Q: What is the target, and where is the site?

A: It is HypA from Gammaproteobacteria, a hydrogenase maturation factor. The site is mostly loops, with some helix and strand, and mixes aromatic, aliphatic and acidic side chains. All structures and binding outcomes here are computed predictions, not measurements.

Q: The target sequence is: MHEWSLAERVRCIVLEEASGNALSSIRKVTLEVGALSCVEPGVLQFAIEKNLEDSIAADADIRIRTRMGKLKCYHCGKVFEAEDMYQACAYCNQYGFTIIDGKDMLVTGIEGV

The starting design, a 68-residue minibinder, is: QNPEFEKYRPQLEKLLKKVKDMTPKNWRNQLRFLKENMPDYPDYVRYREREVRKFLKKHKPGFEFLDQ

Backbone model:
Amino acid sequence: MHEWSLAERVRCIVLEEASGNALSSIRKVTLEVGALSCVEPGVLQFAIEKNLEDSIAADADIRIRTRMGKLKCYHCGKVFEAEDMYQACAYCNQYGFTIIDGKDMLVTGIEGV
Amino acid sequence: QNPEFEKYRPQLEKLLKKVKDMTPKNWRNQLRFLKENMPDYPDYVRYREREVRKFLKKHKPGFEFLDQ
Repeated sequence: MHEWSLAERVRCIVLEEASGNALSSIRKVTLEVGALSCVEPGVLQFAIEKNLEDSIAADADIRIRTRMGKLKCYHCGKVFEAEDMYQACAYCNQYGFTIIDGKDMLVTGIEGV
Repeated sequence: QNPEFEKYRPQLEKLLKKVKDMTPKNWRNQLRFLKENMPDYPDYVRYREREVRKFLKKHKPGFEFLDQ
């Protein structure tokens, strides 16, 4: 499952950063998820919580923010911001795109002591 | 119904709403775009295609055959 693989990556990032900063517990983890990543935020949050339950981040508040993607239209060549993968081109109302931006997930914040 | 795919139901419902108003050409372009850019979950892709096909048979009979 897509979200489980991402949660495993989040675990590695979080625990490596905690080790590098000598943290003994983690209170909060913040992520940004691209709108075109095909990720369900609730499913990802659950997967992250389960993946971290045996770690110093077991009680961390997991916060996921979605950011806009960018699509390039094959028909008219213009780039537009997209909230999901299901929008028509903002300029010509046709379908057929390349994803320019918004496929990635980033861990953007880790807070602890 | 497949319980492991129900968590993706909101995404599927967004797609179904859009497909109601698409031309066959736009539907083919959108389907290609989704297949090329969705995660590699073959079972979910097959499930989604079945659900869209059921929807189109109910609401737009013959739609999928207009451009073959």

Each design edits the baseline, the best binder so far. What does Lys14→Phe/Phe33→Lys do?

A: The binder's Lys14 forms a salt bridge with target Asp84 and rests on Tyr86, while Phe33 lies against target Leu71, Met85, Phe97 and Ile99. The pair is predicted to weaken binding sharply, leaving no reliable pose. Losing the bridge or putting charge into that hydrophobic patch could be responsible.

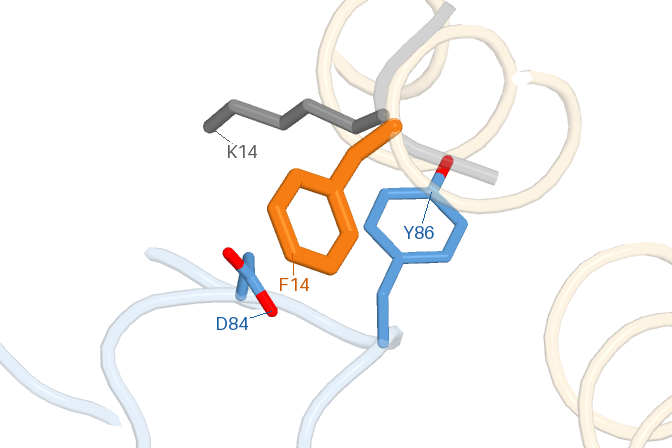
Lys14→Phe overlaid on the baseline pose near Asp84 and Tyr86, with old side chains gray, new ones orange and target residues blue. The close-ups each come from a single predicted structure, whose polar contacts are dashed; a bond that most other predictions lack is treated as absent in the text.

Q: And Phe33→Val/Leu34→Asp?

A: Beside Phe33 in helix 2, Leu34 contacts target Met85 and Tyr86. These edits are predicted to diminish binding greatly, and the binder's placement becomes uncertain. Valine may underfill the patch, and aspartate is costly to bury.

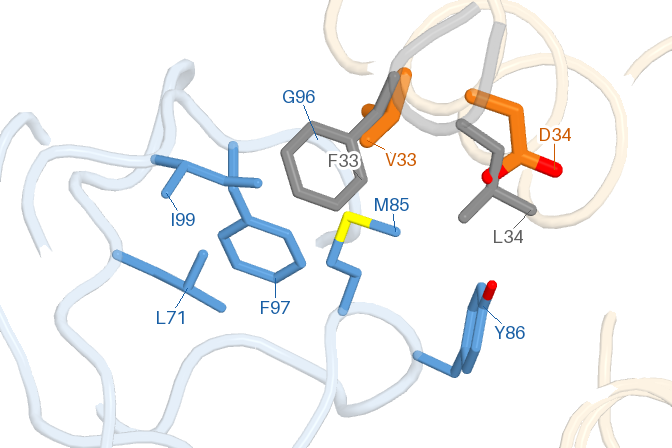
Phe33→Val/Leu34→Asp with target Leu71, Met85, Tyr86, Phe97 and Ile99.

Q: What about Gln30→Val?

A: Gln30, also in helix 2, hydrogen-bonds to the backbone of target Met85 and leans on Tyr95. Valine is predicted to weaken binding severely, with no dependable complex. It cannot make that bond, and its branched shape suits helices poorly.

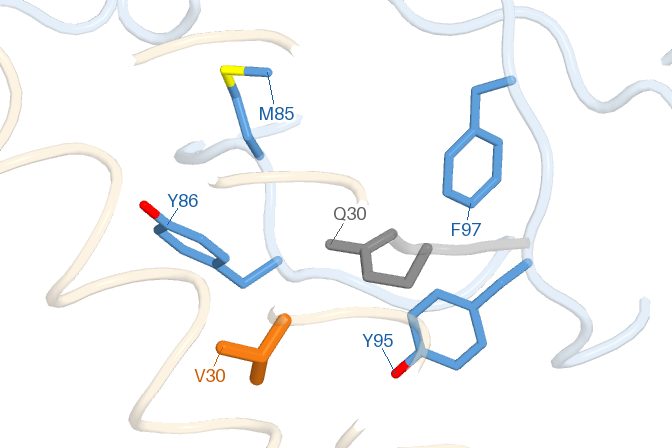
Gln30→Val overlaid on the baseline pose near target Met85, Tyr86 and Tyr95.

Q: How does Arg48→Gln fare?

A: Arg48, in helix 3, has no consistent target contact. The edit is predicted to strengthen binding greatly and enters the baseline. Gln48 hydrogen-bonds to target Tyr86, and the binder's Gln11 now does too. The shorter, neutral amide probably fits better beside the tyrosine hydroxyl.

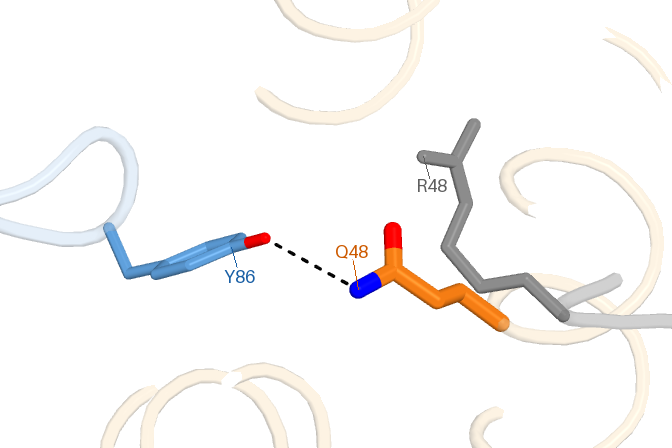
Arg48→Gln with target Tyr86.

Q: What happens with Gln30→Leu?

A: Gln30 still bonds to target Met85's backbone and touches Tyr95. Leucine is predicted to diminish binding steeply, and no clear pose emerges. Since leucine suits helices, the lost hydrogen bond is the likelier cost in this baseline.

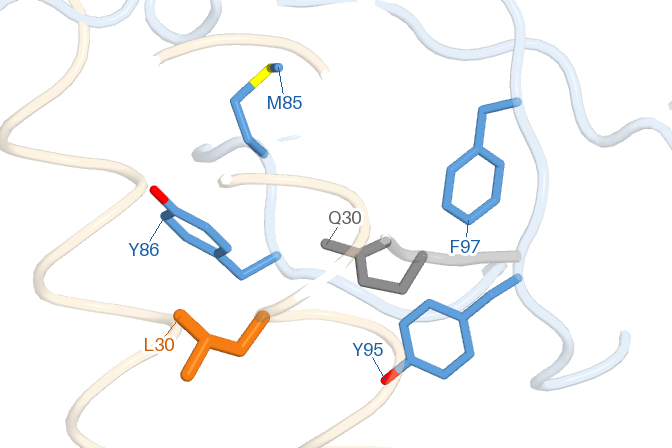
Gln30→Leu overlaid on the baseline pose near target Met85, Tyr86 and Tyr95.

Q: And Met22→Val?

A: Met22 reaches from a binder loop to target Tyr95. The edit is predicted to weaken binding drastically, leaving the arrangement unresolved. Valine may lack methionine's reach and flexibility.

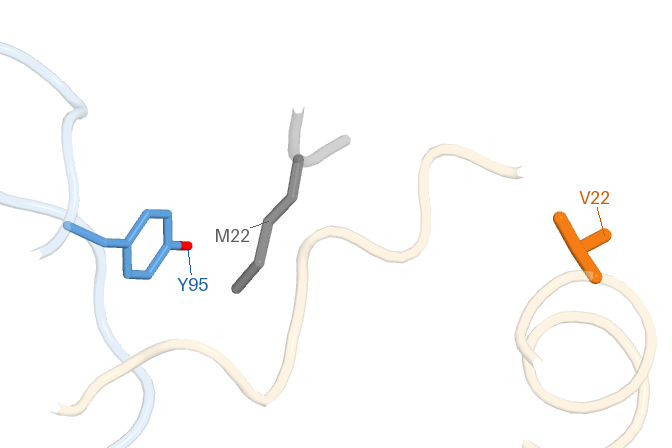
Met22→Val overlaid on the baseline pose near target Tyr95.

Q: What of Lys18→Tyr/Gln30→Tyr/Asn37→Ile?

A: Lys18 grazes target Tyr86, Gln87 and Tyr95, Gln30 holds Met85's backbone, and Asn37 meets Ile99. Together the edits are predicted to diminish binding heavily, with no trustworthy pose. The new rings may crowd the interface, though no edit is isolated.

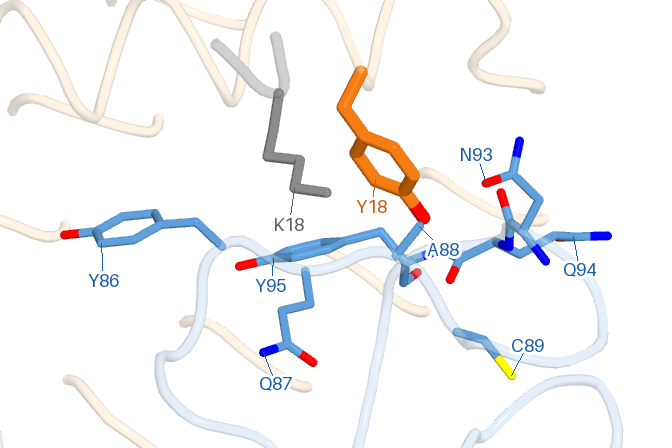
Lys18→Tyr with target Tyr86, Gln87 and Tyr95.

Q: How about Met22→Phe?

A: Met22's partner is again target Tyr95. Phenylalanine is predicted to weaken binding greatly, and the binder finds no settled position. With valine also disfavored, this spot seems to need a slender, flexible chain rather than just a hydrophobic one.

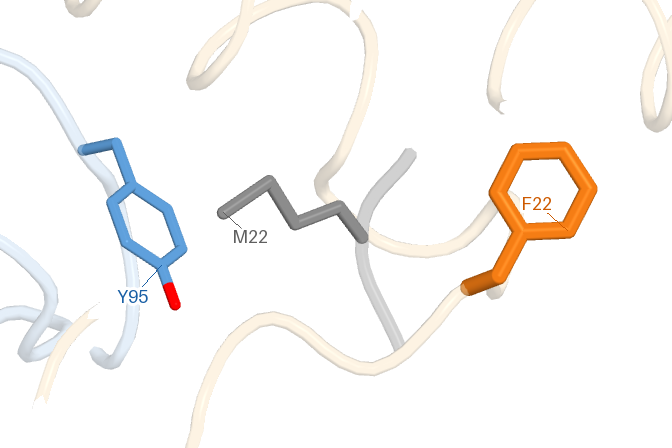
Met22→Phe overlaid on the baseline pose near target Tyr95.

Q: What does Lys7→Val/Pro10→Arg/Leu15→His do?

A: Lys7 touches target Val43, Pro10 brushes Glu40, and Leu15 rests on Tyr86. The set is predicted to diminish binding sharply. Val7 contacts Glu40, Arg10 finds no lasting partner, and His15 stays on Tyr86. The binder's Tyr8 loses its contacts with Glu3 and Glu40, which may explain the drop.

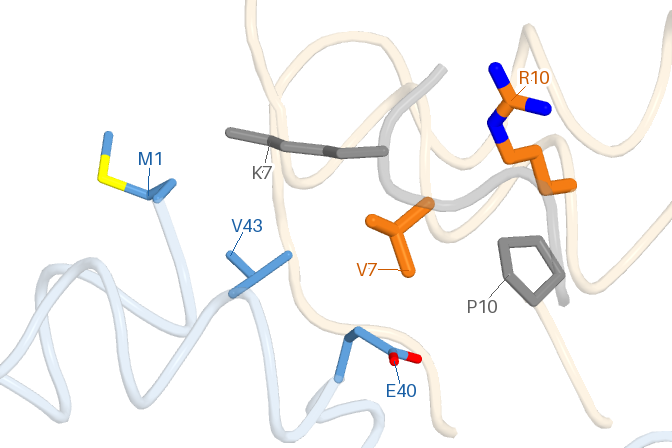
Lys7→Val and Pro10→Arg with target Met1, Glu40 and Val43.

Q: And Gln30→Leu/Tyr41→Phe?

A: Gln30 bonds to target Met85's backbone. Tyr41, in a loop, contacts target His2 and Cys38 and hydrogen-bonds to Glu3 and Cys38's backbone. The pair is predicted to weaken binding severely, without a credible pose. Leu30 alone does likewise, so the cost of removing Tyr41's hydroxyl is unknown.

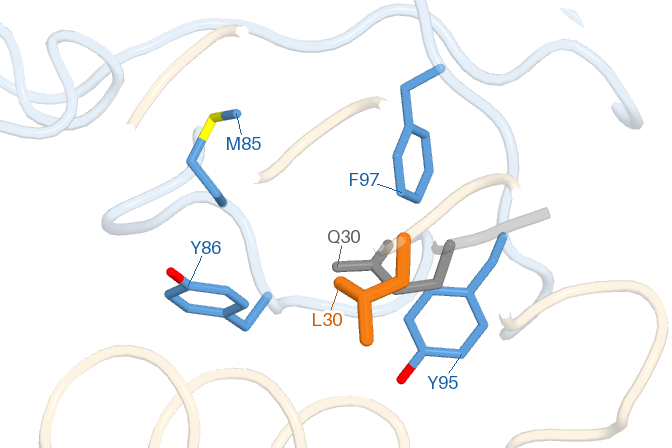
Gln30→Leu overlaid on the baseline pose near target Met85, Tyr86 and Tyr95.

Q: What about Lys7→Ser/Phe33→Tyr?

A: Lys7 sits against target Val43, and Phe33 covers the hydrophobic patch. This design is predicted to diminish binding greatly. Ser7 only skims Glu40 and Val43, while Tyr33 keeps phenylalanine's partners. The binder's Lys18 settles on Tyr86, but Asn29 loses its bond to Tyr95's backbone. A hydroxyl may be unwelcome in the patch, though Ser7 could contribute.

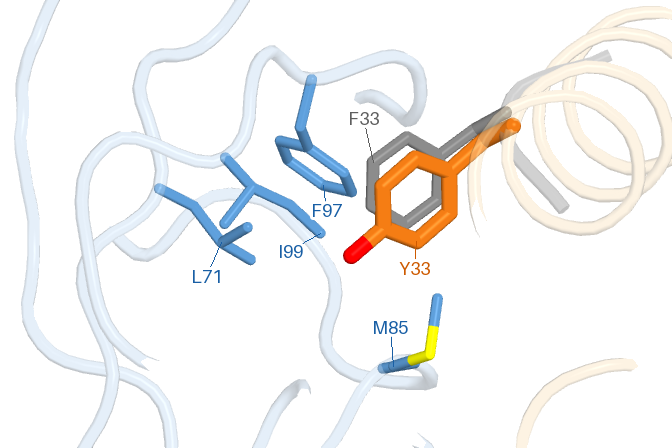
Phe33→Tyr with target Leu71, Met85, Phe97 and Ile99.

Q: How does Pro10→Asp/Met22→Phe/Tyr41→Trp fare?

A: Pro10 lightly touches target Glu40, Met22 meets Tyr95, and Tyr41 engages His2, Glu3 and Cys38. The edits are predicted to weaken binding steeply, leaving the complex ill-defined. Phe22 alone could account for that, so little is learned about the others.

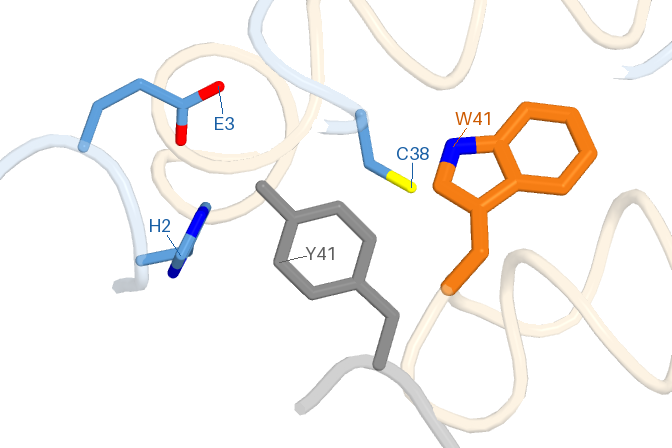
Tyr41→Trp overlaid on the baseline pose near target His2, Glu3 and Cys38.

Q: And Lys7→Pro/Lys18→Ala?

A: Lys7 contacts target Val43, while Lys18 skirts Tyr86, Gln87 and Tyr95. The pair is predicted to boost binding, and both edits are kept. Pro7 and Ala18 make only light contact, but the binder's Gln11 gains a hydrogen bond to target Cys38's backbone. Proline may stiffen its loop, or alanine may steady helix 1.

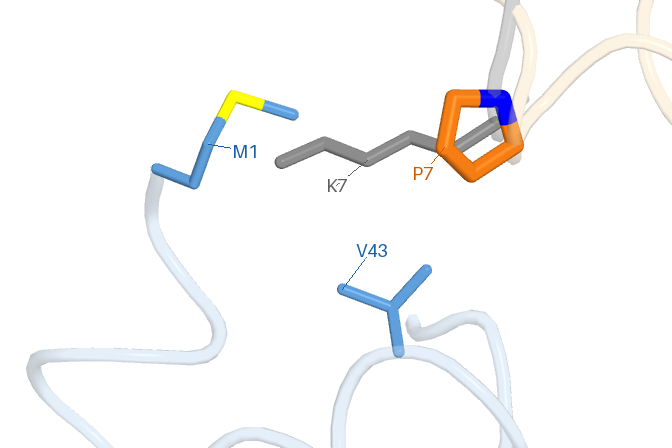
Lys7→Pro with target Met1 and Val43.

Q: What happens with Tyr8→Glu/Phe33→Met/Tyr41→Gln?

A: Both binder tyrosines hydrogen-bond to target Glu3. Tyr8 also touches Met1, Glu40 and Val43, Tyr41 touches His2 and Cys38, and Phe33 fills the patch. The trio is predicted to diminish binding drastically, and the pose shifts. Glu8 hardly reaches Glu40, Met33 keeps only Met85 and Phe97, and Gln41 bonds to His2. The binder's Gln11 loses its side-chain bonds to Cys38 and Glu40. A few bonds form elsewhere, but apparently cannot offset removing the rings and adding acid near target glutamates.

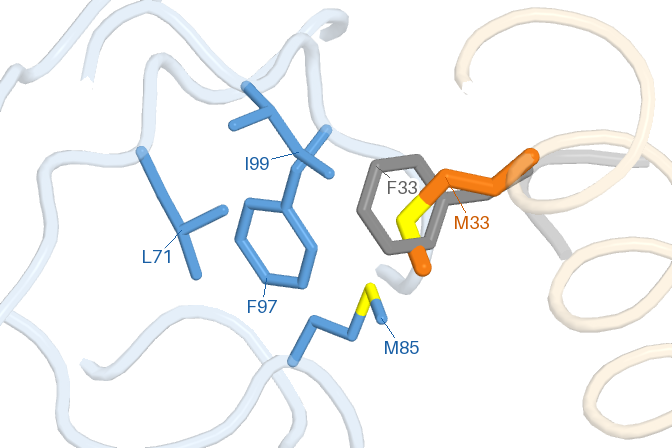
Phe33→Met with target Leu71, Met85, Phe97 and Ile99.

Q: What of Gln30→Trp/Asn37→Met/Gln48→Met?

A: Gln30 bonds to target Met85's backbone, Asn37 touches Ile99, and Gln48 bonds to Tyr86. The combination is predicted to weaken binding heavily, with no convincing pose. Losing those bonds or accommodating tryptophan could be the cause.

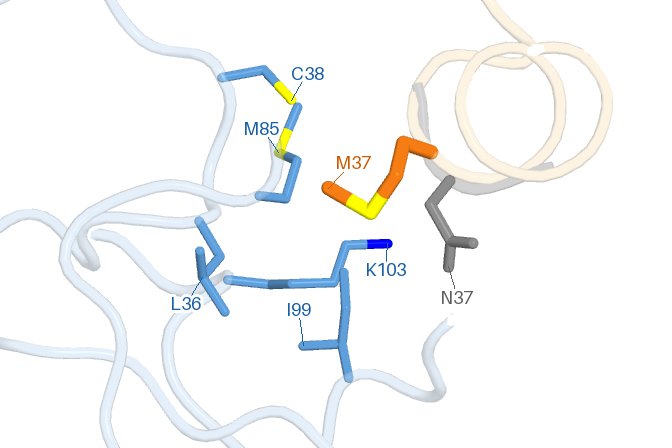
Asn37→Met with target Cys38, Met85, Ile99 and Lys103.

Q: How about Val19→Ala/Asn26→Asp/Tyr44→Phe?

A: Val19 has no regular target partner, Asn26 hydrogen-bonds to target Gln94 and touches Tyr95, and Tyr44 grazes Tyr86. These edits are predicted to strengthen binding, and all join the baseline. Asp26 keeps Tyr95 but drops the bond, while the other positions' contacts are unchanged. The contacts don't explain the gain.

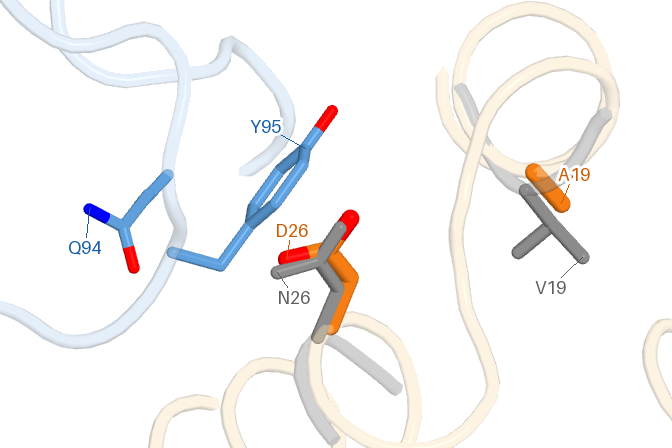
Asn26→Asp and Val19→Ala with target Gln94 and Tyr95.

Q: And Gln11→Asn/Gln48→Tyr?

A: Gln11, in helix 1, hydrogen-bonds to target Glu40, Tyr86 and Cys38's backbone, and Gln48 bonds to Tyr86. The pair is predicted to diminish binding, though less drastically than the earlier setbacks. Tyr48 bonds to and rests on Tyr86, but Asn11 merely touches it, and the binder's Lys14 loses packing against Asp84. Asparagine may be too short to reach glutamine's partners.

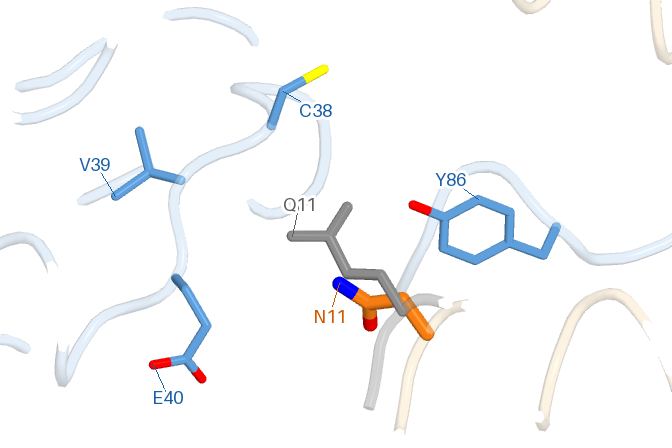
Gln11→Asn with target Cys38, Val39, Glu40 and Tyr86.

Q: What does Gln11→Phe/Gln30→Leu do?

A: Gln11 holds that hydrogen-bond network, and Gln30 engages target Met85's backbone and Tyr95. Predicted binding is essentially unchanged, so the baseline stands. Phe11 lies against Cys38, Val39, Glu40 and Tyr86, and Leu30 against Tyr86 and Tyr95, while the Lys14 salt bridge disappears. New packing may offset the lost polar contacts. Leu30 is tolerated here, perhaps owing to Phe11 or the intervening baseline edits.

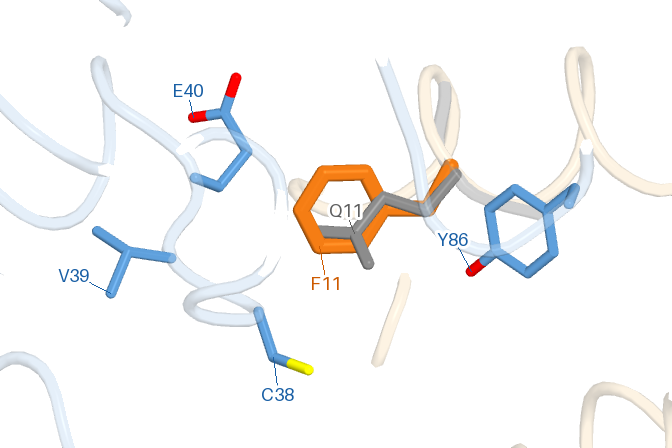
Gln11→Phe with target Cys38, Val39, Glu40 and Tyr86.

Q: Which design is best overall?

A: The one carrying Lys7→Pro/Lys18→Ala/Val19→Ala/Asn26→Asp/Tyr44→Phe/Arg48→Gln. It is predicted to bind far more strongly than the start, with a confidently modelled interface: QNPEFEPYRPQLEKLLKAAKDMTPKDWRNQLRFLKENMPDYPDFVRYQEREVRKFLKKHKPGFEFLDQ

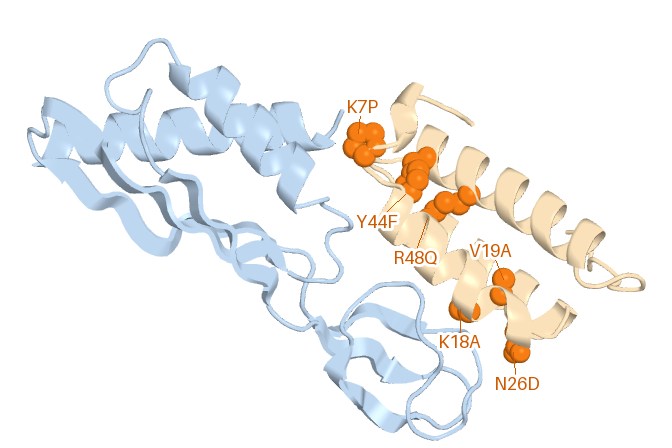
The final complex, target pale blue and binder pale orange, with side chains that differ from the start as orange spheres.

Q: What does this target want from a binder?

A: The predictions favor hydrophobic packing supported by well-placed hydrogen bonds. Binder Phe33 covers target Leu71, Met85, Phe97 and Ile99, with Leu34 alongside. Around target Tyr86, they favor Leu15 for packing and glutamines at 11 and 48, with Lys14 pairing with Asp84. Gln48 is the only gain traced to a single edit.

At target Tyr95, they favor flexible Met22 and Gln30, which also bonds to Met85's backbone, although Phe11 with Leu30 is a comparable alternative. Binder Tyr8 and Tyr41 supply rings and hydroxyls around target Glu3.

The predictions disfavor valine or phenylalanine at 22, and valine or leucine at 30 as lone edits. Less certainly, because the evidence comes from combined edits, they argue against replacing Phe33, shortening Gln11, removing the tyrosines at 8 and 41, or putting charge into the hydrophobic patch.